An antibody Fv against ribonuclease H

A proline in a loop just beyond a helix is the landmark of this site on a ribonuclease H from unclassified Chloroflexota. Around it lie a valine, the polar and hydrophobic side chains of two helices, and a pair of strands.

Target: MIEIYTDGACKGNPGKGGWAAIIINQGNKSLISGANEHTTNNKMELTAVIRALETLVPGQTATVFSDSQYVINSITRNWKRNANLELWKEFDLLNQNLTVTWKWVKGHSGHALNEEADQLANKEVEKMNNKTT

Starting Fv: VH: EVQLQESGPSLVKPSQTLSLTCSVTGDSVKRLLSSWIRKFPGNKLEYMGYIDVFGNTGYHPSLKSRISITRDTSKNQYYLQLNSVTTEDTATYYCASNRVRVWGAGTTVTVSS VL: DIVLTQSPATLSVTPGDSVSLSCRASQSIGNSLHWYQQKSHESPRLLIKYRSELASGIPSRFSGSGSGTDFTLSINSVETEDFGMYFCQQAKGQPLTFGGGTKLEIK

Predicted starting complex, target first:
């Protein structure tokens, strides 16, 4: 049983952004993250999911936890996808080979792993700020 | 951008263990789905198995009794070990990452007396 | 295992010809089929991902199509650099499997 906790962050919209995912399987934990100099919060939230799914083997089952209503509702409630079309195409191609349960979690609600993902995403943004000196 | 490079012996004797190394640059092996693929004489490709971001492995059923894939995150490498080789294991061996999107250059291994 | 059957095994053509390479899966794989090109002494190169998505840097003369279990790689006006081996690969389930390949050679 694989659990994935994702989060994105962006200073400005658009602005410097970061994304993170924490991937857990039977007590084993992997952390992935990245940064983008010019992006949006919704793009970073979706990127976190895409990069996490890329690490899964075709045919695997997982649960993804996200505090992004944009991501969760676009997947589970078929909200119109008017933005980030290239990323959504990549998402759909990856997701079709997996069995994923999507769970929304309230941001900053005390979910330890979601808070850790949030901290990692913000750390990526902070790394970019430190590089500009 | 992820880059992969295989290394190891080019000749192995029957019944011995084949050991190969994949050196990874451009990303950390702890963030990658890492695979081994081989191409036989006659151009048949076989997906041998993987090691995932947790360090868990999955192997082709025909190899499961004699294959091992491991990694060393501090060296940014992952490894293939194939026990009890025969001449039928003669092939070009490739490392590959993330849904077989990136391939190494390949290393040819001959199993012969 | 999901078996992929490629045909023909060898296809001999003159540069400028248009060709189609077939890959048939033993069960439905949706659009989870990739195409690779491998030239002599090189590693495989991804051409088409997910049935019809052209990989980065691949010329538009390559295209993919198909439905259900039958897939086609098309090359419109073959160029001399296109000769080599072509493999399909399914990414629907484990183990991942490849087709037996089609050799594209000069007539």
């Amino acid at each position: 049983m694989i659990e994935i906790y994702t989060d994105g962050a962006c200073k400005g919209n658009p602005g410097k952004g970061g994304w993170a995912a924490i991937i857990i399987n039977q007590g084993n934990k992997s952390l992935i993250s990245g940064a983008n100099e010019h992006t949006t919060n919704n793009k970073m939230e979706l990127t976190a999911v895409i990069r996490a799914l890329e690490t899964l083997v075709p045919g695997q089952t997982a649960t993804v936890f996200s505090d992004s209503q944009y991501v969760i509702n676009s997947i589970t409630r078929n909200w119109k996808r008017n933005a980030n079309l290239e990323l959504w195409k990549e998402f759909d191609l990856l997701n079709q080979n997996l069995t994923v349960t999507w769970k929304w979690v309230k941001g900053h609600s005390g979910h330890a792993l979601n808070e850790e993902a949030d901290q990692l995403a913000n750390k990526e943004v902070e790394k970019m700020n430190n590089k500009t000196t | 951008e992820v880059q992969l490079q295989e290394s190891g012996p080019s000749l192995v004797k029957p019944s011995q263990t084949l050991s190969l190394t994949c050196s990874v640059t451009g990303d950390s092996v702890k963030r990658l789905l890492s695979s081994w693929i081989r191409k036989f004489p006659g151009n048949k490709l076989e997906y041998m198995g993987y090691i995932d971001v947790f360090g868990n492995t999955g192997y082709h059923p025909s190899l499961k009794s004699r294959i091992s894939i491991t990694r060393d995150t501090s060296k940014n490498q992952y490894y293939l070990q194939l026990n009890s080789v025969t001449t039928e294991d003669t092939a070009t061996y490739y490392c590959a990452s993330n849904r077989v999107r990136v391939w190494g250059a390949g290393t040819t291994v001959t199993v012969s007396s | 295992d999901i078996v992929l059957t490629q045909s023909p095994a060898t296809l001999s053509v003159t540069p400028g010809d248009s060709v189609s390479l077939s890959c048939r899966a033993s069960q439905s794989i949706g659009n989870s089929l990739h195409w690779y090109q491998q030239k002599s002494h090189e590693s495989p190169r991804l051409l088409i991902k997910y049935r019809s998505e052209l990989a980065s840097g691949i010329p538009s003369r390559f295209s993919g199509s198909g439905s259900g279990t039958d897939f086609t790689l098309s090359i419109n006006s073959v160029e001399t650099e296109d000769f080599g081996m072509y493999f399909c690969q399914q990414a629907k389930g484990q183990p991942l499997t490849f087709g037996g390949g089609t050799k594209l050679e000069i007539k």

All structures and binding outcomes described here are computed, not measured. Binder residues are marked HC (heavy chain) or LC (light chain), and unmarked residues belong to the target. Numbering is sequential along each chain and follows no antibody scheme. Each round alters the baseline, the best design so far.

Round 1. The binder bearing HC Arg31Ser and HC Arg99Tyr is predicted to outperform the starting baseline. In CDR-H1, the serine lies against Ile32 as the arginine did. In CDR-H3, the tyrosine keeps the contact with Pro58 but gives up hydrogen bonds to the Leu53 and Leu56 backbone. Elsewhere, HC Phe54 reaches Ser30 and LC Lys49 forms a salt bridge with Glu90. An aromatic ring may suit the proline, but the changes cannot be credited separately. Both are kept.

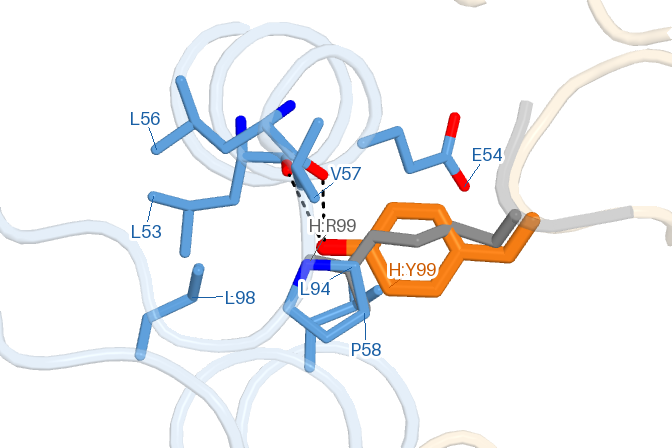
HC Arg99Tyr near Leu53, Leu56 and Pro58, with the old side chain gray, the new one orange and target residues blue. In every panel, a dashed line is a polar contact in that particular model; only those that persist from model to model count as bonds in the text.

Round 2. What is modeled here is LC Ser32Arg, and it appears to enhance binding. This CDR-L1 residue trades a hydrogen bond to Asn97 for one to Thr99, and the pose shifts. HC Asn98 and HC Arg101 settle against Leu94, while contacts with Ile24 and Leu93 and the LC Lys49 salt bridge lapse. The benefit may lie in this reseating more than in any one bond. The change joins the baseline.

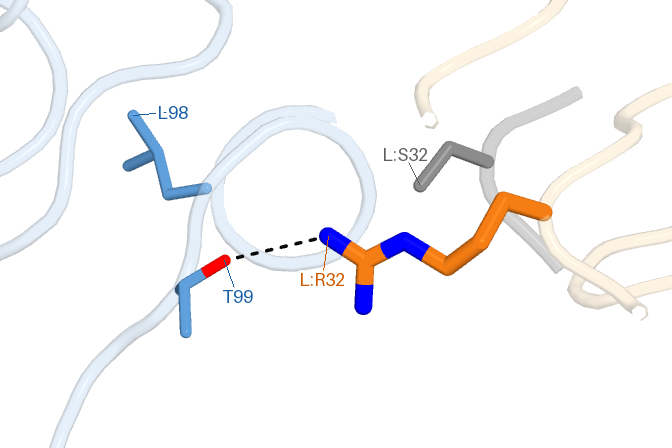
LC Ser32Arg beside Leu98 and Thr99, with the old binder laid onto the new pose.

Round 3. Of the baseline and the variant with HC Asn98Phe and LC Gln94Leu, the better predicted binder is the variant. The pose moves again, and HC position 98, in CDR-H3, leaves Leu94 for Val57 and Pro58. In CDR-L3, the glutamine's hydrogen bond to the Gly59 backbone goes, and the leucine finds no lasting partner. HC Tyr99 now meets Glu54 and hydrogen-bonds to the Leu56 backbone. Covering the nonpolar loop with phenylalanine is a plausible, though not isolated, source of the gain. Both changes carry forward.

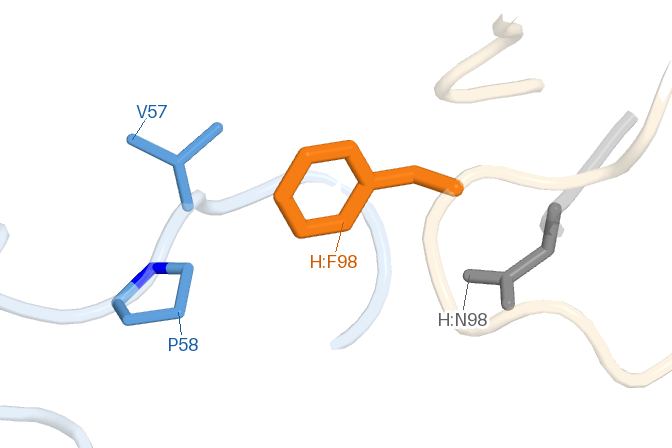
HC Asn98Phe beside Val57 and Pro58, with the old binder laid onto the new pose.

Round 4. Per the model, binding after HC Asp27Tyr and HC Arg101Leu moves sharply downward. In the baseline, HC Asp27 of CDR-H1 pairs with Arg51, and HC Arg101 of CDR-H3 pairs with Glu54 and Glu90. Neutral replacements cannot form these salt bridges, and the variant has no reliable placement on the target. Lost charge pairing is a likely cause, though either change could be responsible. The baseline stands.

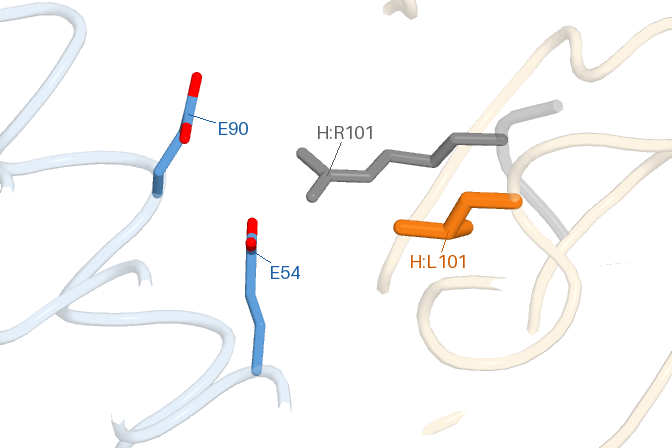
HC Arg101Leu with Glu54 and Glu90.

Round 5. HC Leu33Ile and HC Val53Arg are evaluated together, and the prediction is strongly unfavorable. HC Leu33, in CDR-H1, ordinarily rests on Thr55 and Val57, and HC Val53, in CDR-H2, on Ser30 and Thr55. The variant cannot be positioned with confidence. Isoleucine branches closer to the backbone and arginine is long and charged, so either might spoil a close fit around Thr55. Neither is kept.

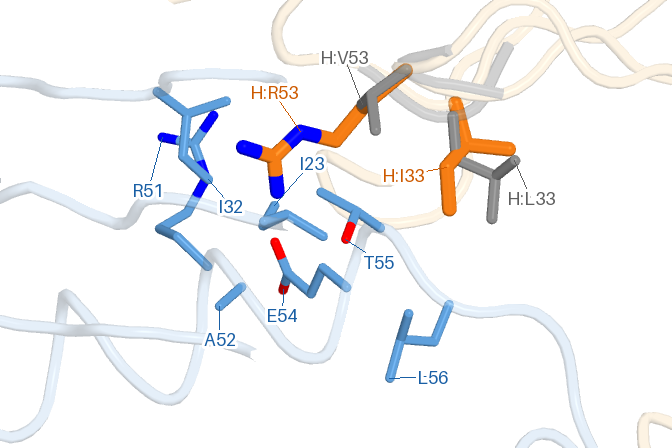
HC Leu33Ile and HC Val53Arg near Ile32, Glu54 and Thr55, with the variant laid onto the earlier design's pose.

Round 6. After HC Phe98Trp and LC Asn31Gln, the binder is expected to lose affinity relative to the baseline. The tryptophan only grazes Glu54, whereas phenylalanine covered Val57 and Pro58. In CDR-L1, the glutamine stays near Gln96 without the asparagine's hydrogen bond. Each change preserves chemical class but adds size, which suggests that geometry matters at one or both positions. Both are dropped.

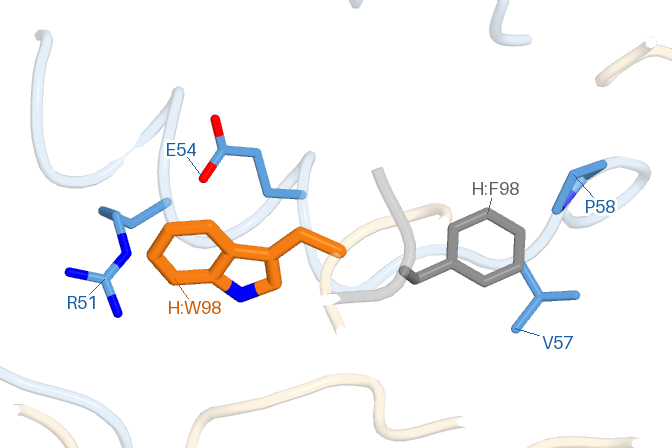
HC Phe98Trp near Glu54, Val57 and Pro58.

Round 7. The binder bearing LC Ala91Met and LC Lys92Tyr is predicted to outperform the baseline. Both sit in CDR-L3. The alanine scarcely reached Pro58 and Asn97, while the methionine packs against Pro58. The tyrosine, like the lysine before it, only brushes that proline. A flexible nonpolar chain may fill spare room here, although the tyrosine could also contribute. The pair enters the baseline.

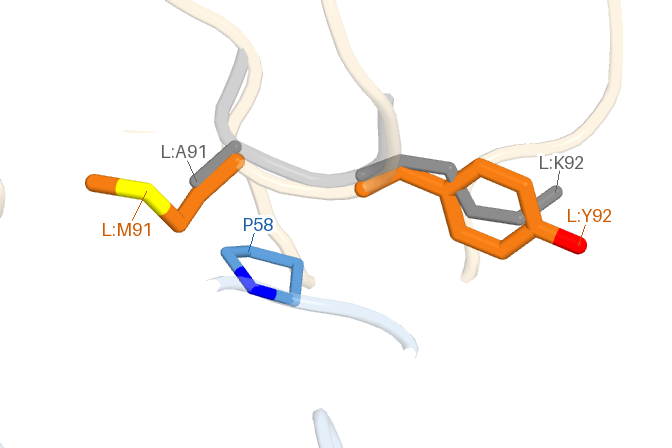
LC Ala91Met and LC Lys92Tyr beside Pro58.

Round 8. The modeled changes are HC Lys30Arg and HC Val53Ala, and they appear to impair binding severely. In CDR-H1, arginine is as marginal as lysine was, skimming Ser30, Leu31 and Ile32. The alanine loses the valine's hold on Thr55 and hardly reaches Ser30. That missing packing is the more evident explanation, though it is not tested alone. The baseline is retained.

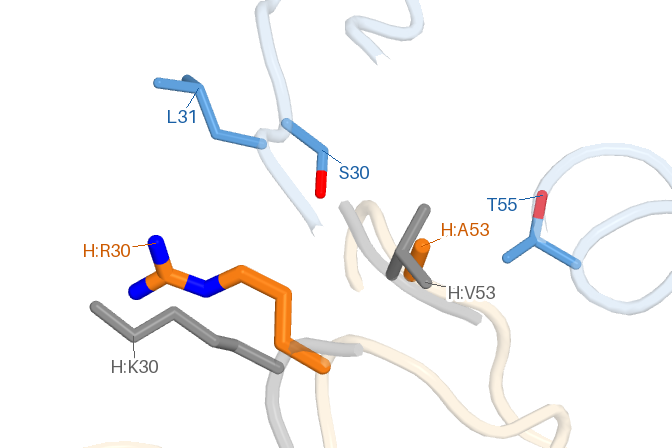
HC Val53Ala and HC Lys30Arg near Ser30, Leu31 and Thr55.

Round 9. Between the baseline and the variant with LC Met91Tyr and LC Leu94Tyr, the better predicted binder is the baseline, by a wide margin. LC Tyr91 lies against Asn97 instead of Pro58, and LC position 94 exchanges a faint contact with Val57 for one with Pro58. Hydrogen bonds from LC Asn31 to Gln96 and from LC Tyr50 to Asn97 disappear. The added rings may crowd CDR-L3 and disturb its neighbors. Both changes are discarded.

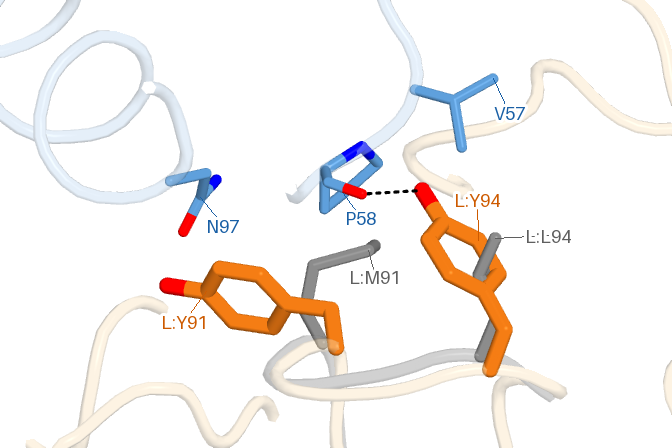
LC Met91Tyr and LC Leu94Tyr near Val57, Pro58 and Asn97.

Round 10. Per the model, binding after LC Arg32Val moves neither up nor down to any clear degree. The arginine by now hydrogen-bonds to Asn97 and the Gln96 backbone, and valine makes only slight contact with either. LC Tyr50 also loses its bond to Asn97, while LC Met91 leaves Pro58 and gains a backbone hydrogen bond to Asn97. That new bond may partly compensate, but the arginine's bonds seem dispensable in this setting. The baseline keeps the arginine.

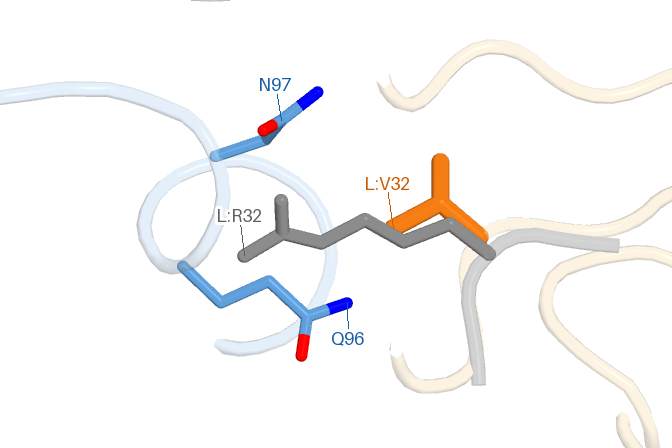
LC Arg32Val beside Gln96 and Asn97.

Round 11. LC Gly30Lys and LC Ala55Gln are evaluated for their effect on binding, and the computed call is neutral. These positions, in CDR-L1 and CDR-L2, make no consistent contact with the target before or after, which probably explains why larger polar side chains matter so little. Neither is adopted.

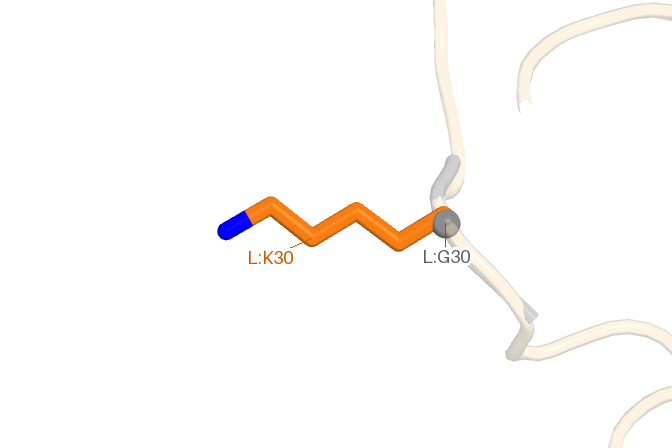
LC Gly30Lys, with no target residue close enough to be drawn.

Round 12. After HC Leu33Tyr, the binder is predicted to show a large loss in affinity. The leucine nestles against Thr55, Leu56 and Val57, whereas the tyrosine variant yields no dependable pose. The rigid ring probably exceeds the space available. Here the effect belongs to a single change, and it agrees with the close fit suspected in round 5. The leucine stays.

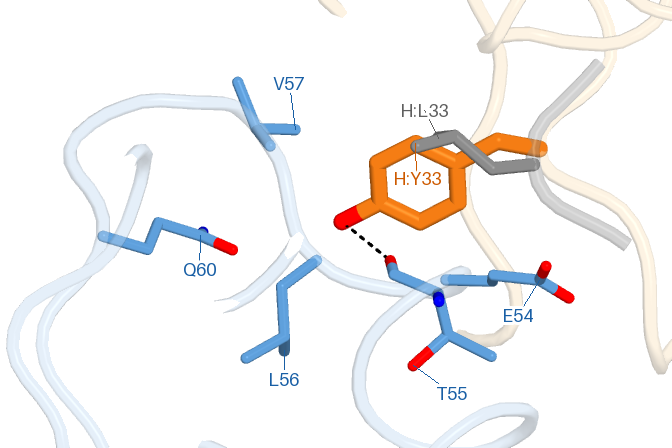
HC Leu33Tyr near Thr55, Leu56 and Val57.

Round 13. The binder bearing HC Ser31Glu is predicted to underperform the baseline. The glutamate hydrogen-bonds to Ser30 but abandons the serine's packing on Ile32, and LC Met91 loses contact with Pro58. A carboxylate may be a poor neighbor for the hydrophobic isoleucine, at a cost the new bond does not repay. The serine remains.

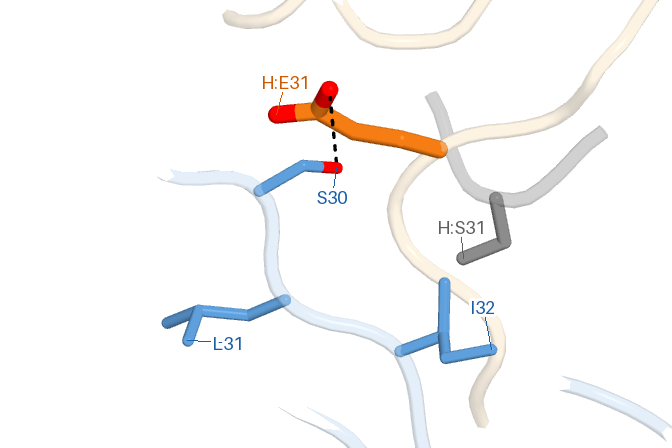
HC Ser31Glu beside Ser30, Leu31 and Ile32.

Round 14. What is modeled is LC Tyr50Lys, and it appears to impair binding. This CDR-L2 tyrosine lies on Leu93 and hydrogen-bonds to Asn97, while the lysine rests on Gln96 instead. The LC Asn31 bond to Gln96, the LC Glu53 salt bridge to Lys89 and the LC Met91 contact with Pro58 all lapse, despite new packing by HC Tyr99 and LC Arg32. The ring and hydroxyl may together steady the light chain on this helix. The baseline is unchanged.

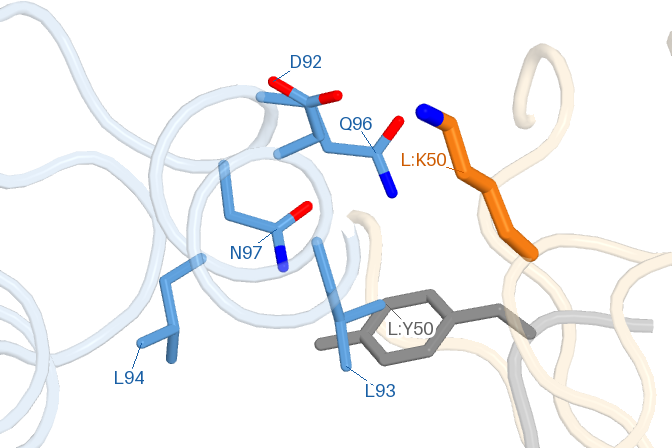
LC Tyr50Lys near Leu93, Gln96 and Asn97.

The best design overall is that of round 7, which is predicted to bind far better than the starting Fv and has a confidently modeled interface. It carries HC Arg31Ser, HC Asn98Phe, HC Arg99Tyr, LC Ser32Arg, LC Ala91Met, LC Lys92Tyr and LC Gln94Leu.

Final Fv: VH: EVQLQESGPSLVKPSQTLSLTCSVTGDSVKSLLSSWIRKFPGNKLEYMGYIDVFGNTGYHPSLKSRISITRDTSKNQYYLQLNSVTTEDTATYYCASFYVRVWGAGTTVTVSS VL: DIVLTQSPATLSVTPGDSVSLSCRASQSIGNRLHWYQQKSHESPRLLIKYRSELASGIPSRFSGSGSGTDFTLSINSVETEDFGMYFCQQMYGLPLTFGGGTKLEIK

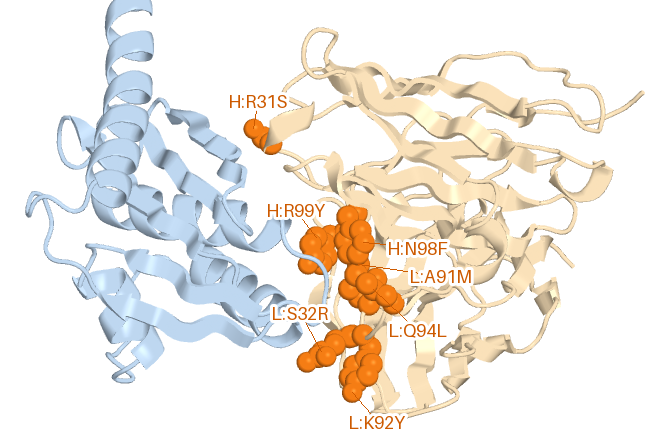
The whole final complex, with the target pale blue, the binder pale orange and side chains that differ from the start as orange spheres.

The predictions favor a closely fitted nonpolar surface over the stretch from Thr55 to Pro58. Leucine at HC 33, valine at HC 53, phenylalanine at HC 98 and methionine at LC 91 supply it, although only HC 33 is tested alone. HC Tyr99 adds a hydrogen bond to the Leu56 backbone. HC Tyr50 on Val57 and HC Phe54 on the strands also carry the modeled interface but are never varied.

Around this core, the favored design matches charges: HC Arg101 to Glu54, LC Lys49 to Glu90 and LC Glu53 to Lys89. It keeps tyrosine at LC 50 against Leu93 and Asn97, asparagine at LC 31 beside Gln96, and serine at HC 31 against Ile32. LC 32 accepts arginine or valine, and LC 30 and LC 55 appear tolerant.

The predictions argue against tyrosine at HC 33, glutamate at HC 31 and lysine at LC 50. On the evidence of paired changes, they also discourage resizing HC Val53, enlarging HC Phe98 or LC Asn31, placing tyrosines at both LC 91 and LC 94, and removing the charges of HC Asp27 and HC Arg101 together.